# Reshaping a minibinder against a phage minor capsid protein

The target is a minor capsid protein, or possibly one domain of it, from an unclassified tailed phage of the Caudoviricetes. Its site is an exposed β-strand edge beside helices rich in hydrophobic side chains. An 85-residue minibinder pairs its second strand with that edge and lays its third helix across the sheet.

Target sequence: MPRSINVGSRLNNYFNRKIAGLYGLAQNAAQQMEGQAKRKARWTDRTGNARQGLKGKVVKTNNMITIYLIHSVSYGIYLEKARSGKYAIIKPIFRANQSNVMSSLRRYWDNT

Starting binder: NFSAENPGFVEEIIDKDSKFIKENPDVSVDDGAKELLKLLKEKTGKEPTEDQKEVAKQHVEIIKENGGDVAIIHMSFFVQPKNSQ

The two are predicted to dock like this:
Amino acid sequence: MPRSINVGSRLNNYFNRKIAGLYGLAQNAAQQMEGQAKRKARWTDRTGNARQGLKGKVVKTNNMITIYLIHSVSYGIYLEKARSGKYAIIKPIFRANQSNVMSSLRRYWDNT
Amino acid sequence: NFSAENPGFVEEIIDKDSKFIKENPDVSVDDGAKELLKLLKEKTGKEPTEDQKEVAKQHVEIIKENGGDVAIIHMSFFVQPKNSQ
């Protein structure tokens, strides 16, 4: 190591490790919501294509992590909106988990 | 610091941009994001923030990956190093 330690480099390494941990927690949350959506969908899925199009995804940048729940087949848009939302799945699953996921990620960030 | 913010991209705006991308499949990520941000500005009456611009690009990348036939819902978490001063 050089005689003097680069304080900025150590702070960057610590920050990057915290973000990596946050990203992992976010990925777990996205996978859990994907599973819930696939399991709790109320519609008949003759081909399985609509359920396979339900995806949880996380995107990370330098200072931002975004958790998505996605309905990725063309009929999925219809299912999410039809009959006053009777067949919606991504919105109710996401809303049911949103507060817990936010709290879990905040707790992790504040305590590490 | 940590914050979890709603970047303002509600279902209505996302659906309109998804349709735009489906009808214009060769649109770039940047141009798709400009359209999404235009719709956001029309709804909120406010200039988009830099964070919203970044989220818009992410949304468009996902929409393009799925050929424009996609419904999405999301939340974003913003972090920064602690400011000691």

All structures here are computed, and each gain or loss is a model's assessment of the interface rather than a measurement.

## Step 1: Position 32

G to A at position 32, in the binder's second helix, is predicted to be beneficial and enters the parent sequence, the best design so far. Neither residue steadily touches the target, so the contacts offer no explanation, though alanine may stabilize the helix.

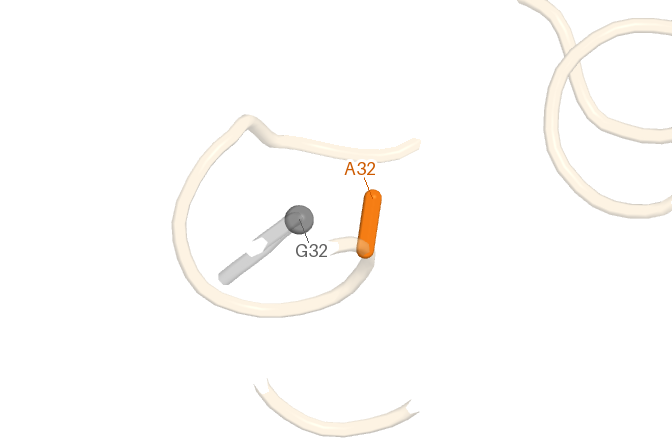
G to A at position 32, with the old side chain gray and the new orange; target residues, blue in close-ups, are too distant to appear. Each close-up shows one of several predicted models, with close polar atoms joined by dashes; the text follows the consensus of the predictions, so the two can differ.

## Step 2: Position 74

H to L at position 74 brings a large predicted loss and is dropped. Both side chains reach from the pairing strand to target T66 and Y68. Elsewhere, binder I62 loses target I70 and binder I73 loses target K91, but this hardly explains so large an effect.

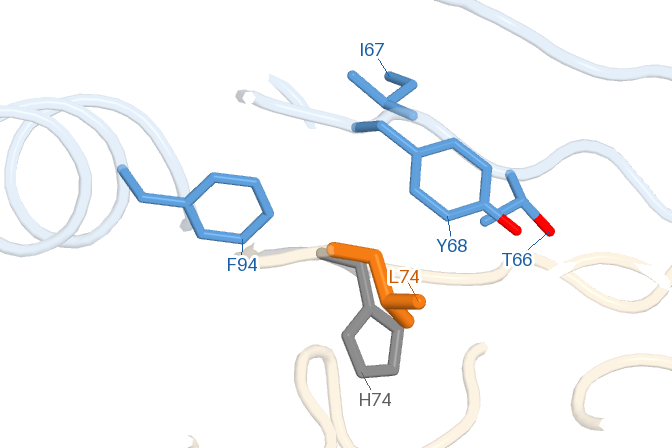
H to L at position 74, with target T66, I67, Y68 and F94.

## Step 3: Positions 73 and 74

Together, I to A at position 73 and H to I at position 74 are predicted to be strongly deleterious, and neither is kept. Alanine retains the backbone hydrogen bond to target L69 but gives up side-chain contact with L69, I90 and K91, while binder I74 keeps histidine's neighbours. An underfilled hydrophobic patch is plausible, though either substitution could be responsible.

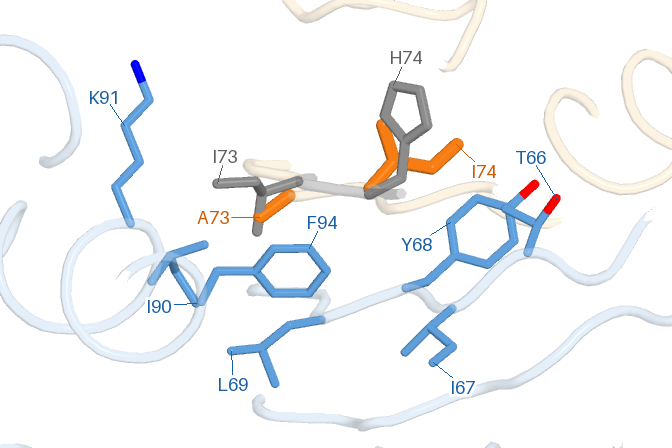
I to A at position 73 and H to I at position 74, with target T66, Y68, L69, I90, K91 and F94.

## Step 4: Positions 73 and 76

I to M at position 73 with S to T at position 76 gives a predicted gain, and both join the parent sequence. Flexible methionine still meets target I90, K91 and F94, and trades side-chain contact with L69 for Y87. Threonine preserves serine's contact with target M64 and hydrogen bond to T66, and its branching generally suits a strand. Their contributions cannot be separated.

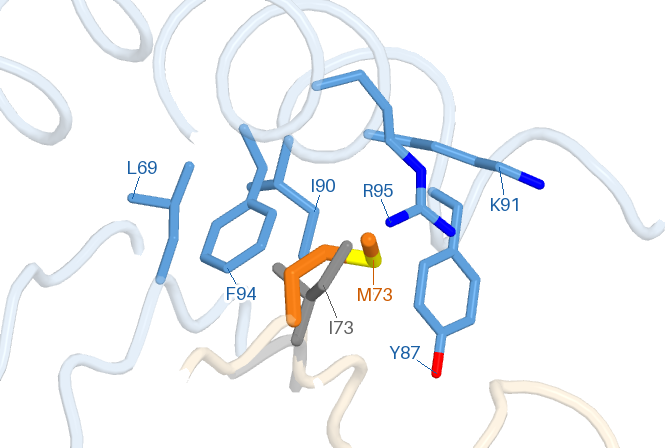
I to M at position 73, with target L69, Y87, I90, K91 and F94.

## Step 5: Position 77

F to W at position 77, further along the pairing strand, is predicted to be deleterious, so phenylalanine stays. Tryptophan keeps target M102 and L105 but exchanges L22, R106 and W109 for I67 and V101. The larger ring may fit less comfortably between the target's sheet and helices.

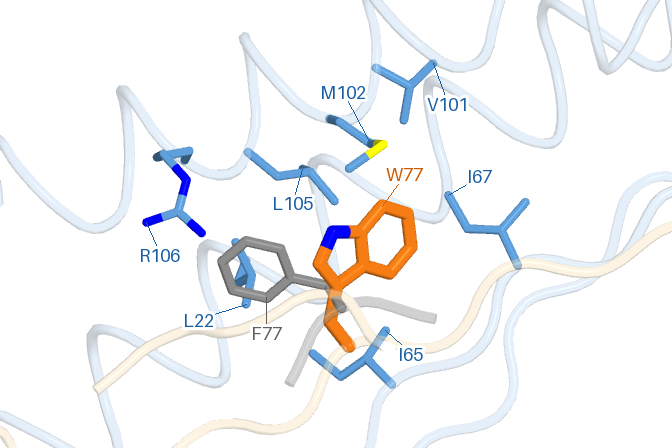
F to W at position 77, among target L22, I67, V101, M102, L105 and R106.

## Step 6: Position 74

H to P at position 74 is predicted to be neutral and is not adopted. Proline remains against target Y68 and loses T66. Histidine's chemistry thus seems dispensable in this parent sequence, leaving the earlier leucine result unexplained.

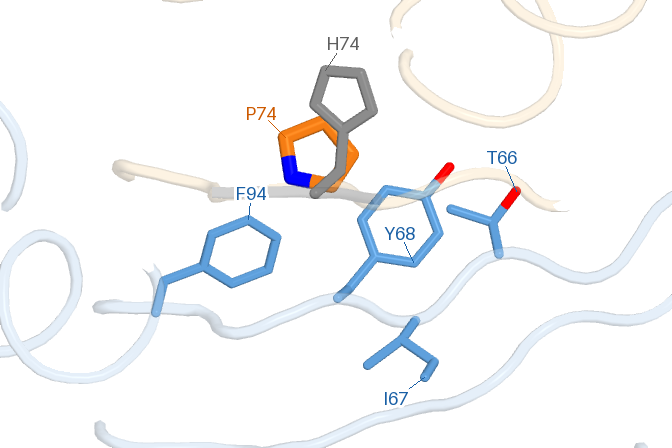
H to P at position 74, near target T66, I67 and Y68.

## Step 7: Position 62

With I to V at position 62, the prediction hardly moves, and the parent sequence stands. From the third helix, valine still covers target Y68 and I70 and also meets K57, so a smaller hydrophobic residue appears sufficient.

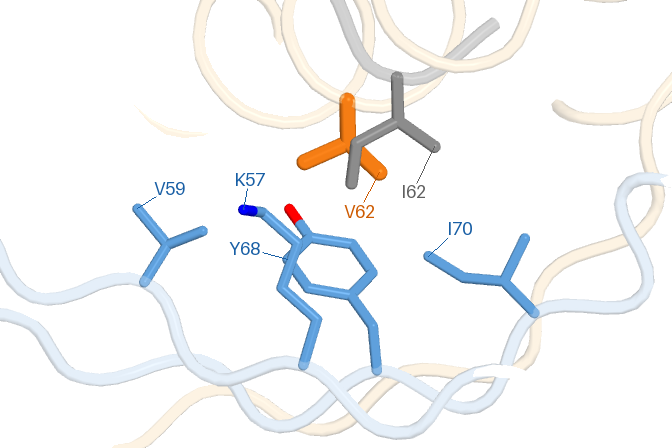
I to V at position 62, facing target K57, V59, Y68 and I70.

## Step 8: Positions 70 and 73

V to T at position 70 plus M to Q at position 73 produces a large predicted loss, and both are discarded. Valine rests against target S72, whereas threonine only grazes I77. Glutamine keeps target I90, K91 and F94 but loses Y87. Making both strand positions polar may be costly, but neither substitution is tested alone.

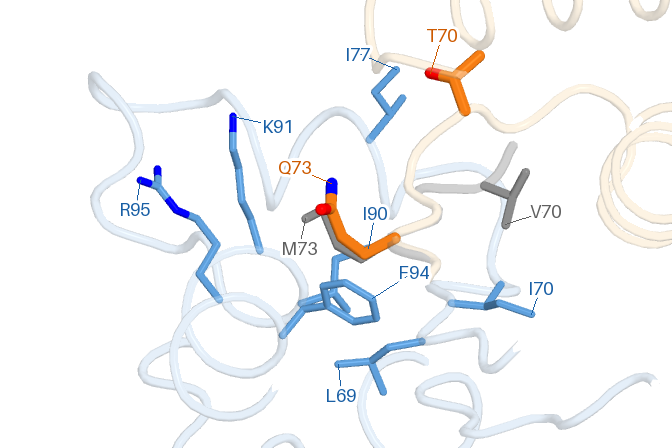
V to T at position 70 and M to Q at position 73, with target I77, I90, K91 and F94.

## Step 9: Position 59

H to I at position 59, in the third helix, is predicted to be beneficial and is carried forward. Histidine both touches and hydrogen-bonds to target Y68, while isoleucine offers only nonpolar contact. The tyrosine ring may be better served by a hydrophobic cover than by a polar partner. Farther away, binder F2 regains target L22 and L105.

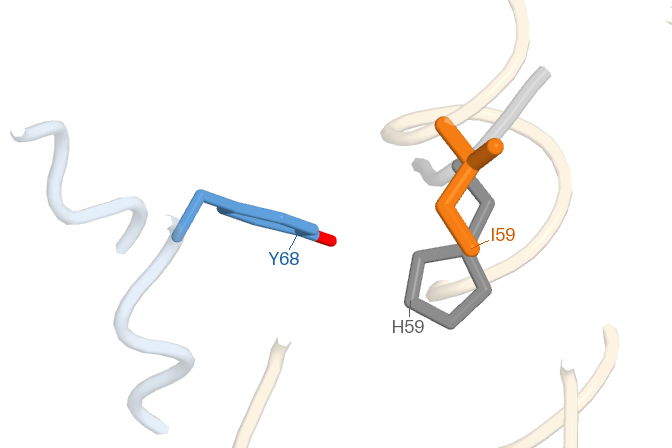
H to I at position 59, beside target Y68.

## Step 10: Positions 11 and 51

E to D at position 11 and D to A at position 51 are jointly predicted to be neutral, and neither is retained. In the first helix, the shorter acid preserves the salt bridge to target K91 and contact with Y87. In the third, alanine all but lets go of target M64, suggesting that this contact is peripheral.

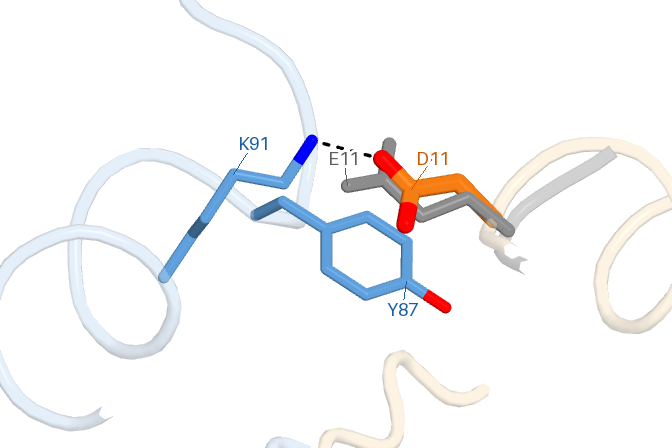
E to D at position 11, with target Y87 and K91.

## Step 11: Positions 2 and 15

Combining F to Y at position 2 with D to N at position 15 yields no clear predicted change, so the parent sequence holds. Tyrosine, in the first strand, keeps target R106 but leaves L22, L105 and W109. Asparagine replaces a salt bridge to target K86 with a hydrogen bond. New hydrophobic contacts from binder M75 and F77 may compensate.

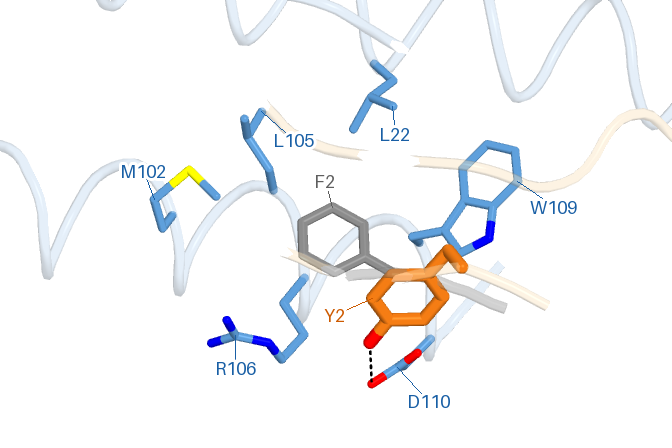
F to Y at position 2, with target L22, L105, R106 and W109.

## Step 12: Position 62

I to M at position 62 is predicted to be neutral, and isoleucine remains. Like valine, methionine lies against target Y68 and I70 and adds K57. This part of the sheet seems to accept various hydrophobic shapes.

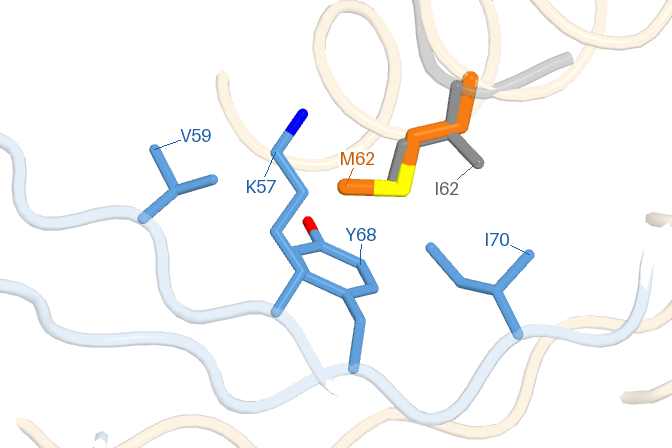
I to M at position 62, facing target K57, V59, Y68 and I70.

## Step 13: Positions 2 and 73

F to V at position 2 with M to Q at position 73 leaves the prediction about level and is not kept. Valine trades phenylalanine's contacts for target M102, while glutamine retains all of methionine's partners, including target Y87. Glutamine can therefore be tolerated, which casts suspicion on binder T70 in step 8, although the backgrounds differ.

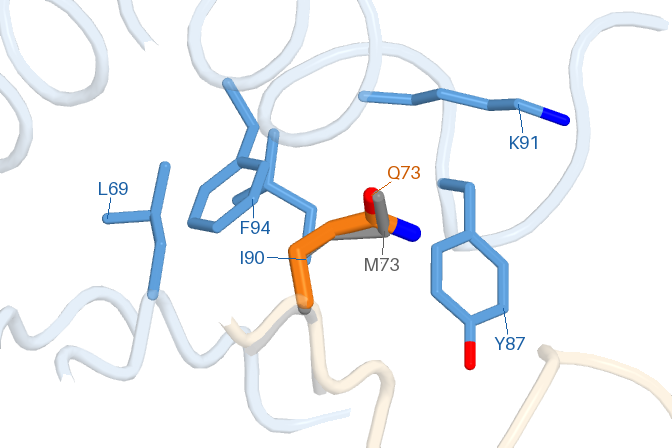
M to Q at position 73, with target L69, Y87, I90, K91 and F94.

## Step 14: Position 77

For F to L at position 77, the predicted effect is neutral, and the parent sequence is unchanged. Leucine maintains the backbone pairing with target I65 and still reaches M102 and L105. An aromatic ring appears unnecessary here.

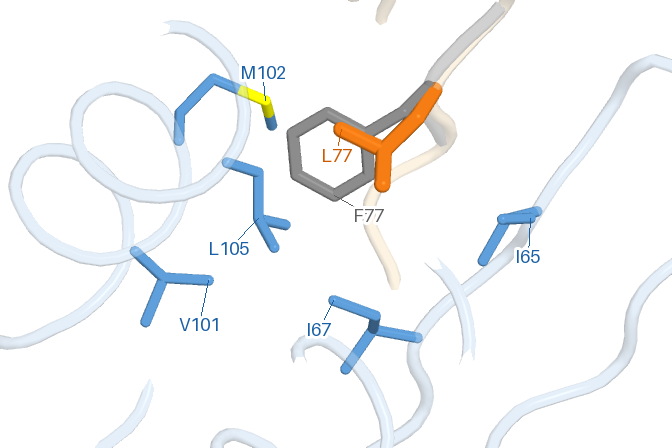
F to L at position 77, among target I65, I67, M102 and L105.

## Step 15: Position 51

D to V at position 51 brings neither a predicted gain nor a loss and is set aside. Both residues touch target M64, and a more hydrophobic partner seems to add little at this edge of the interface.

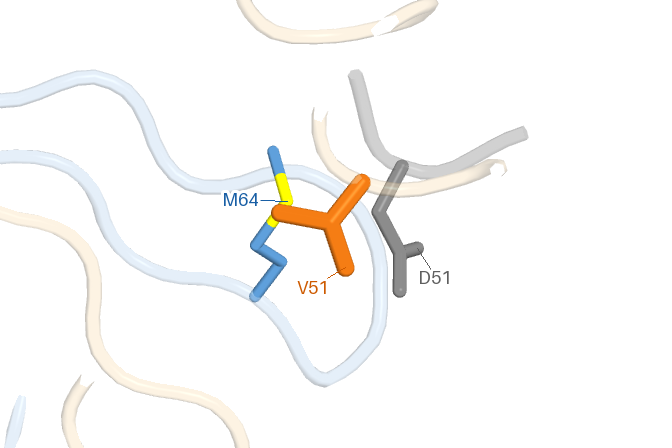
D to V at position 51, beside target M64.

## Step 16: Position 59

I to A at position 59 results in a predicted loss, so isoleucine is retained. Alanine scarcely reaches target Y68. Since alanine favors helices, the likelier cost is the missing bulk over the tyrosine ring.

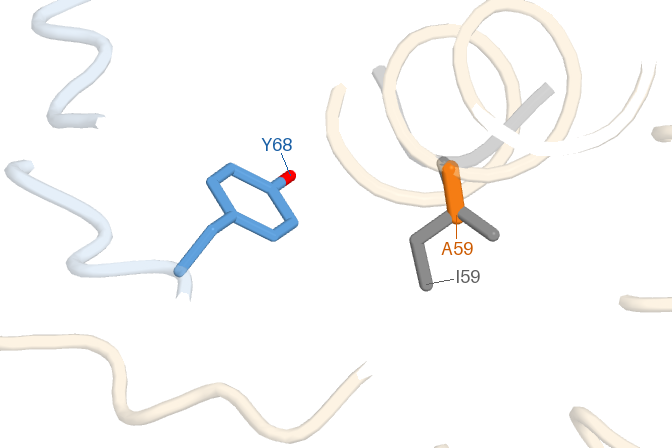
I to A at position 59, beside target Y68.

## Step 17: Position 75

M to L at position 75 is predicted to be neutral and goes no further. The backbone still pairs with target I67, and the side chain keeps target F94 and Q98 while swapping I67 and V101 for M102. Similar hydrophobic volume probably serves equally well.

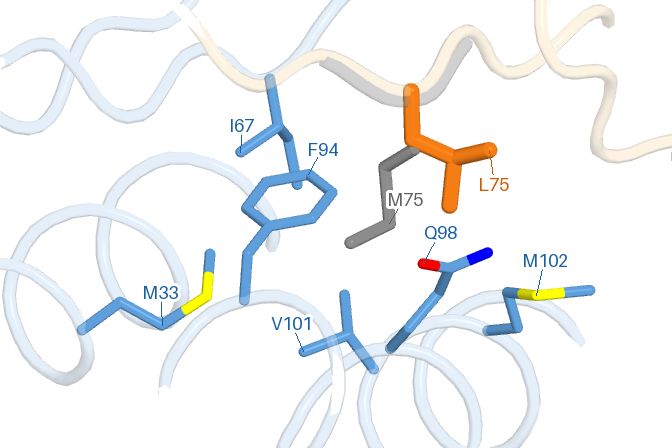
M to L at position 75, with target I67, F94, Q98, V101 and M102.

## Step 18: Position 58

Q to E at position 58 makes little predicted difference, and glutamine stays. Either residue extends from the third helix to touch target V59 and hydrogen-bond with T61 and Y68. Their shared shape and ability to accept hydrogen bonds may matter more than charge.

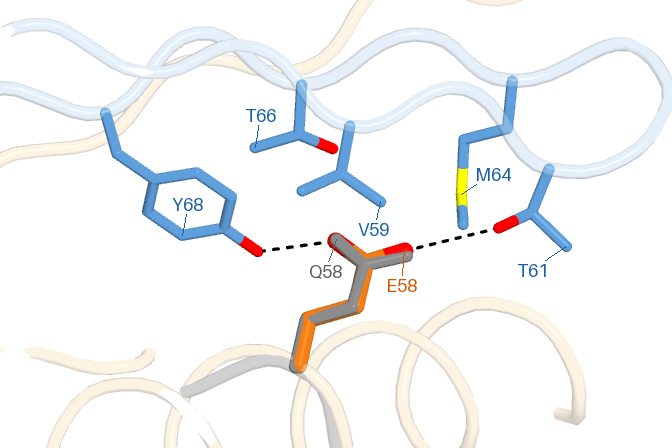
Q to E at position 58, with target V59, T61 and Y68.

## Step 19: Positions 1 and 65

N to L at position 1 alongside E to R at position 65 is predicted to be neutral, and neither is adopted. The binder's first residue has little contact in either form. Arginine, in the third helix, replaces a salt bridge to target K57 with a nearby like charge. Solvent may screen the repulsion, or new contacts from binder H74 and M75 may offset it.

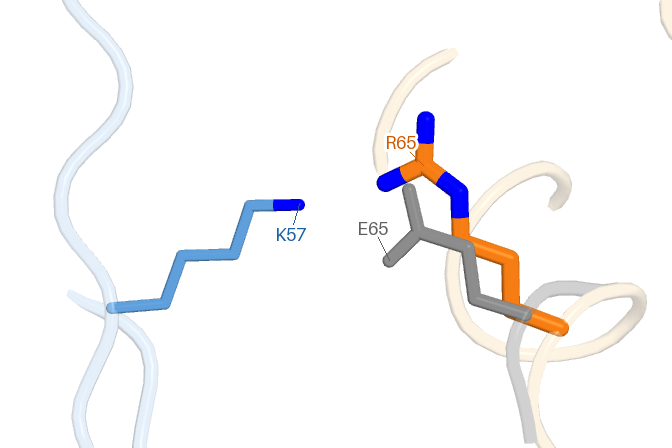
E to R at position 65, near target K57.

## The resulting design

The best design is the parent sequence established in step 9, a large predicted gain over the start. It carries G to A at position 32, H to I at position 59, I to M at position 73 and S to T at position 76.

Final binder: NFSAENPGFVEEIIDKDSKFIKENPDVSVDDAAKELLKLLKEKTGKEPTEDQKEVAKQIVEIIKENGGDVAIMHMTFFVQPKNSQ

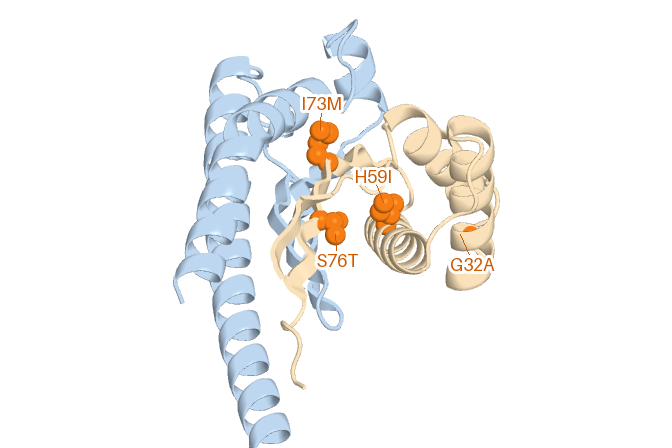
The whole final complex, with the target pale blue, the binder pale orange and side chains that differ from the start as orange spheres.

## What this target wants

The confidently modelled interface rests on strand pairing, with binder residues 69, 71, 73, 75, 77 and 79 hydrogen-bonded to the target backbone from V73 to N63. Toward the target's helices, the predictions favor moderately large hydrophobic side chains: methionine at binder position 73, methionine or leucine at 75, and phenylalanine or leucine at 77. Over the sheet, they favor isoleucine at binder position 59 against target Y68, and accept isoleucine, valine or methionine at 62. Binder T76, favored together with M73, supplies a hydroxyl for target T66, and binder A32 helps from outside the interface.

The predictions argue against tryptophan at binder position 77, alanine at 59 and leucine at 74, as well as A73 combined with I74 and T70 combined with Q73. They respond little to the peripheral charge changes tried, so they favor attending first to the paired strand and the hydrophobic fit on either side of it.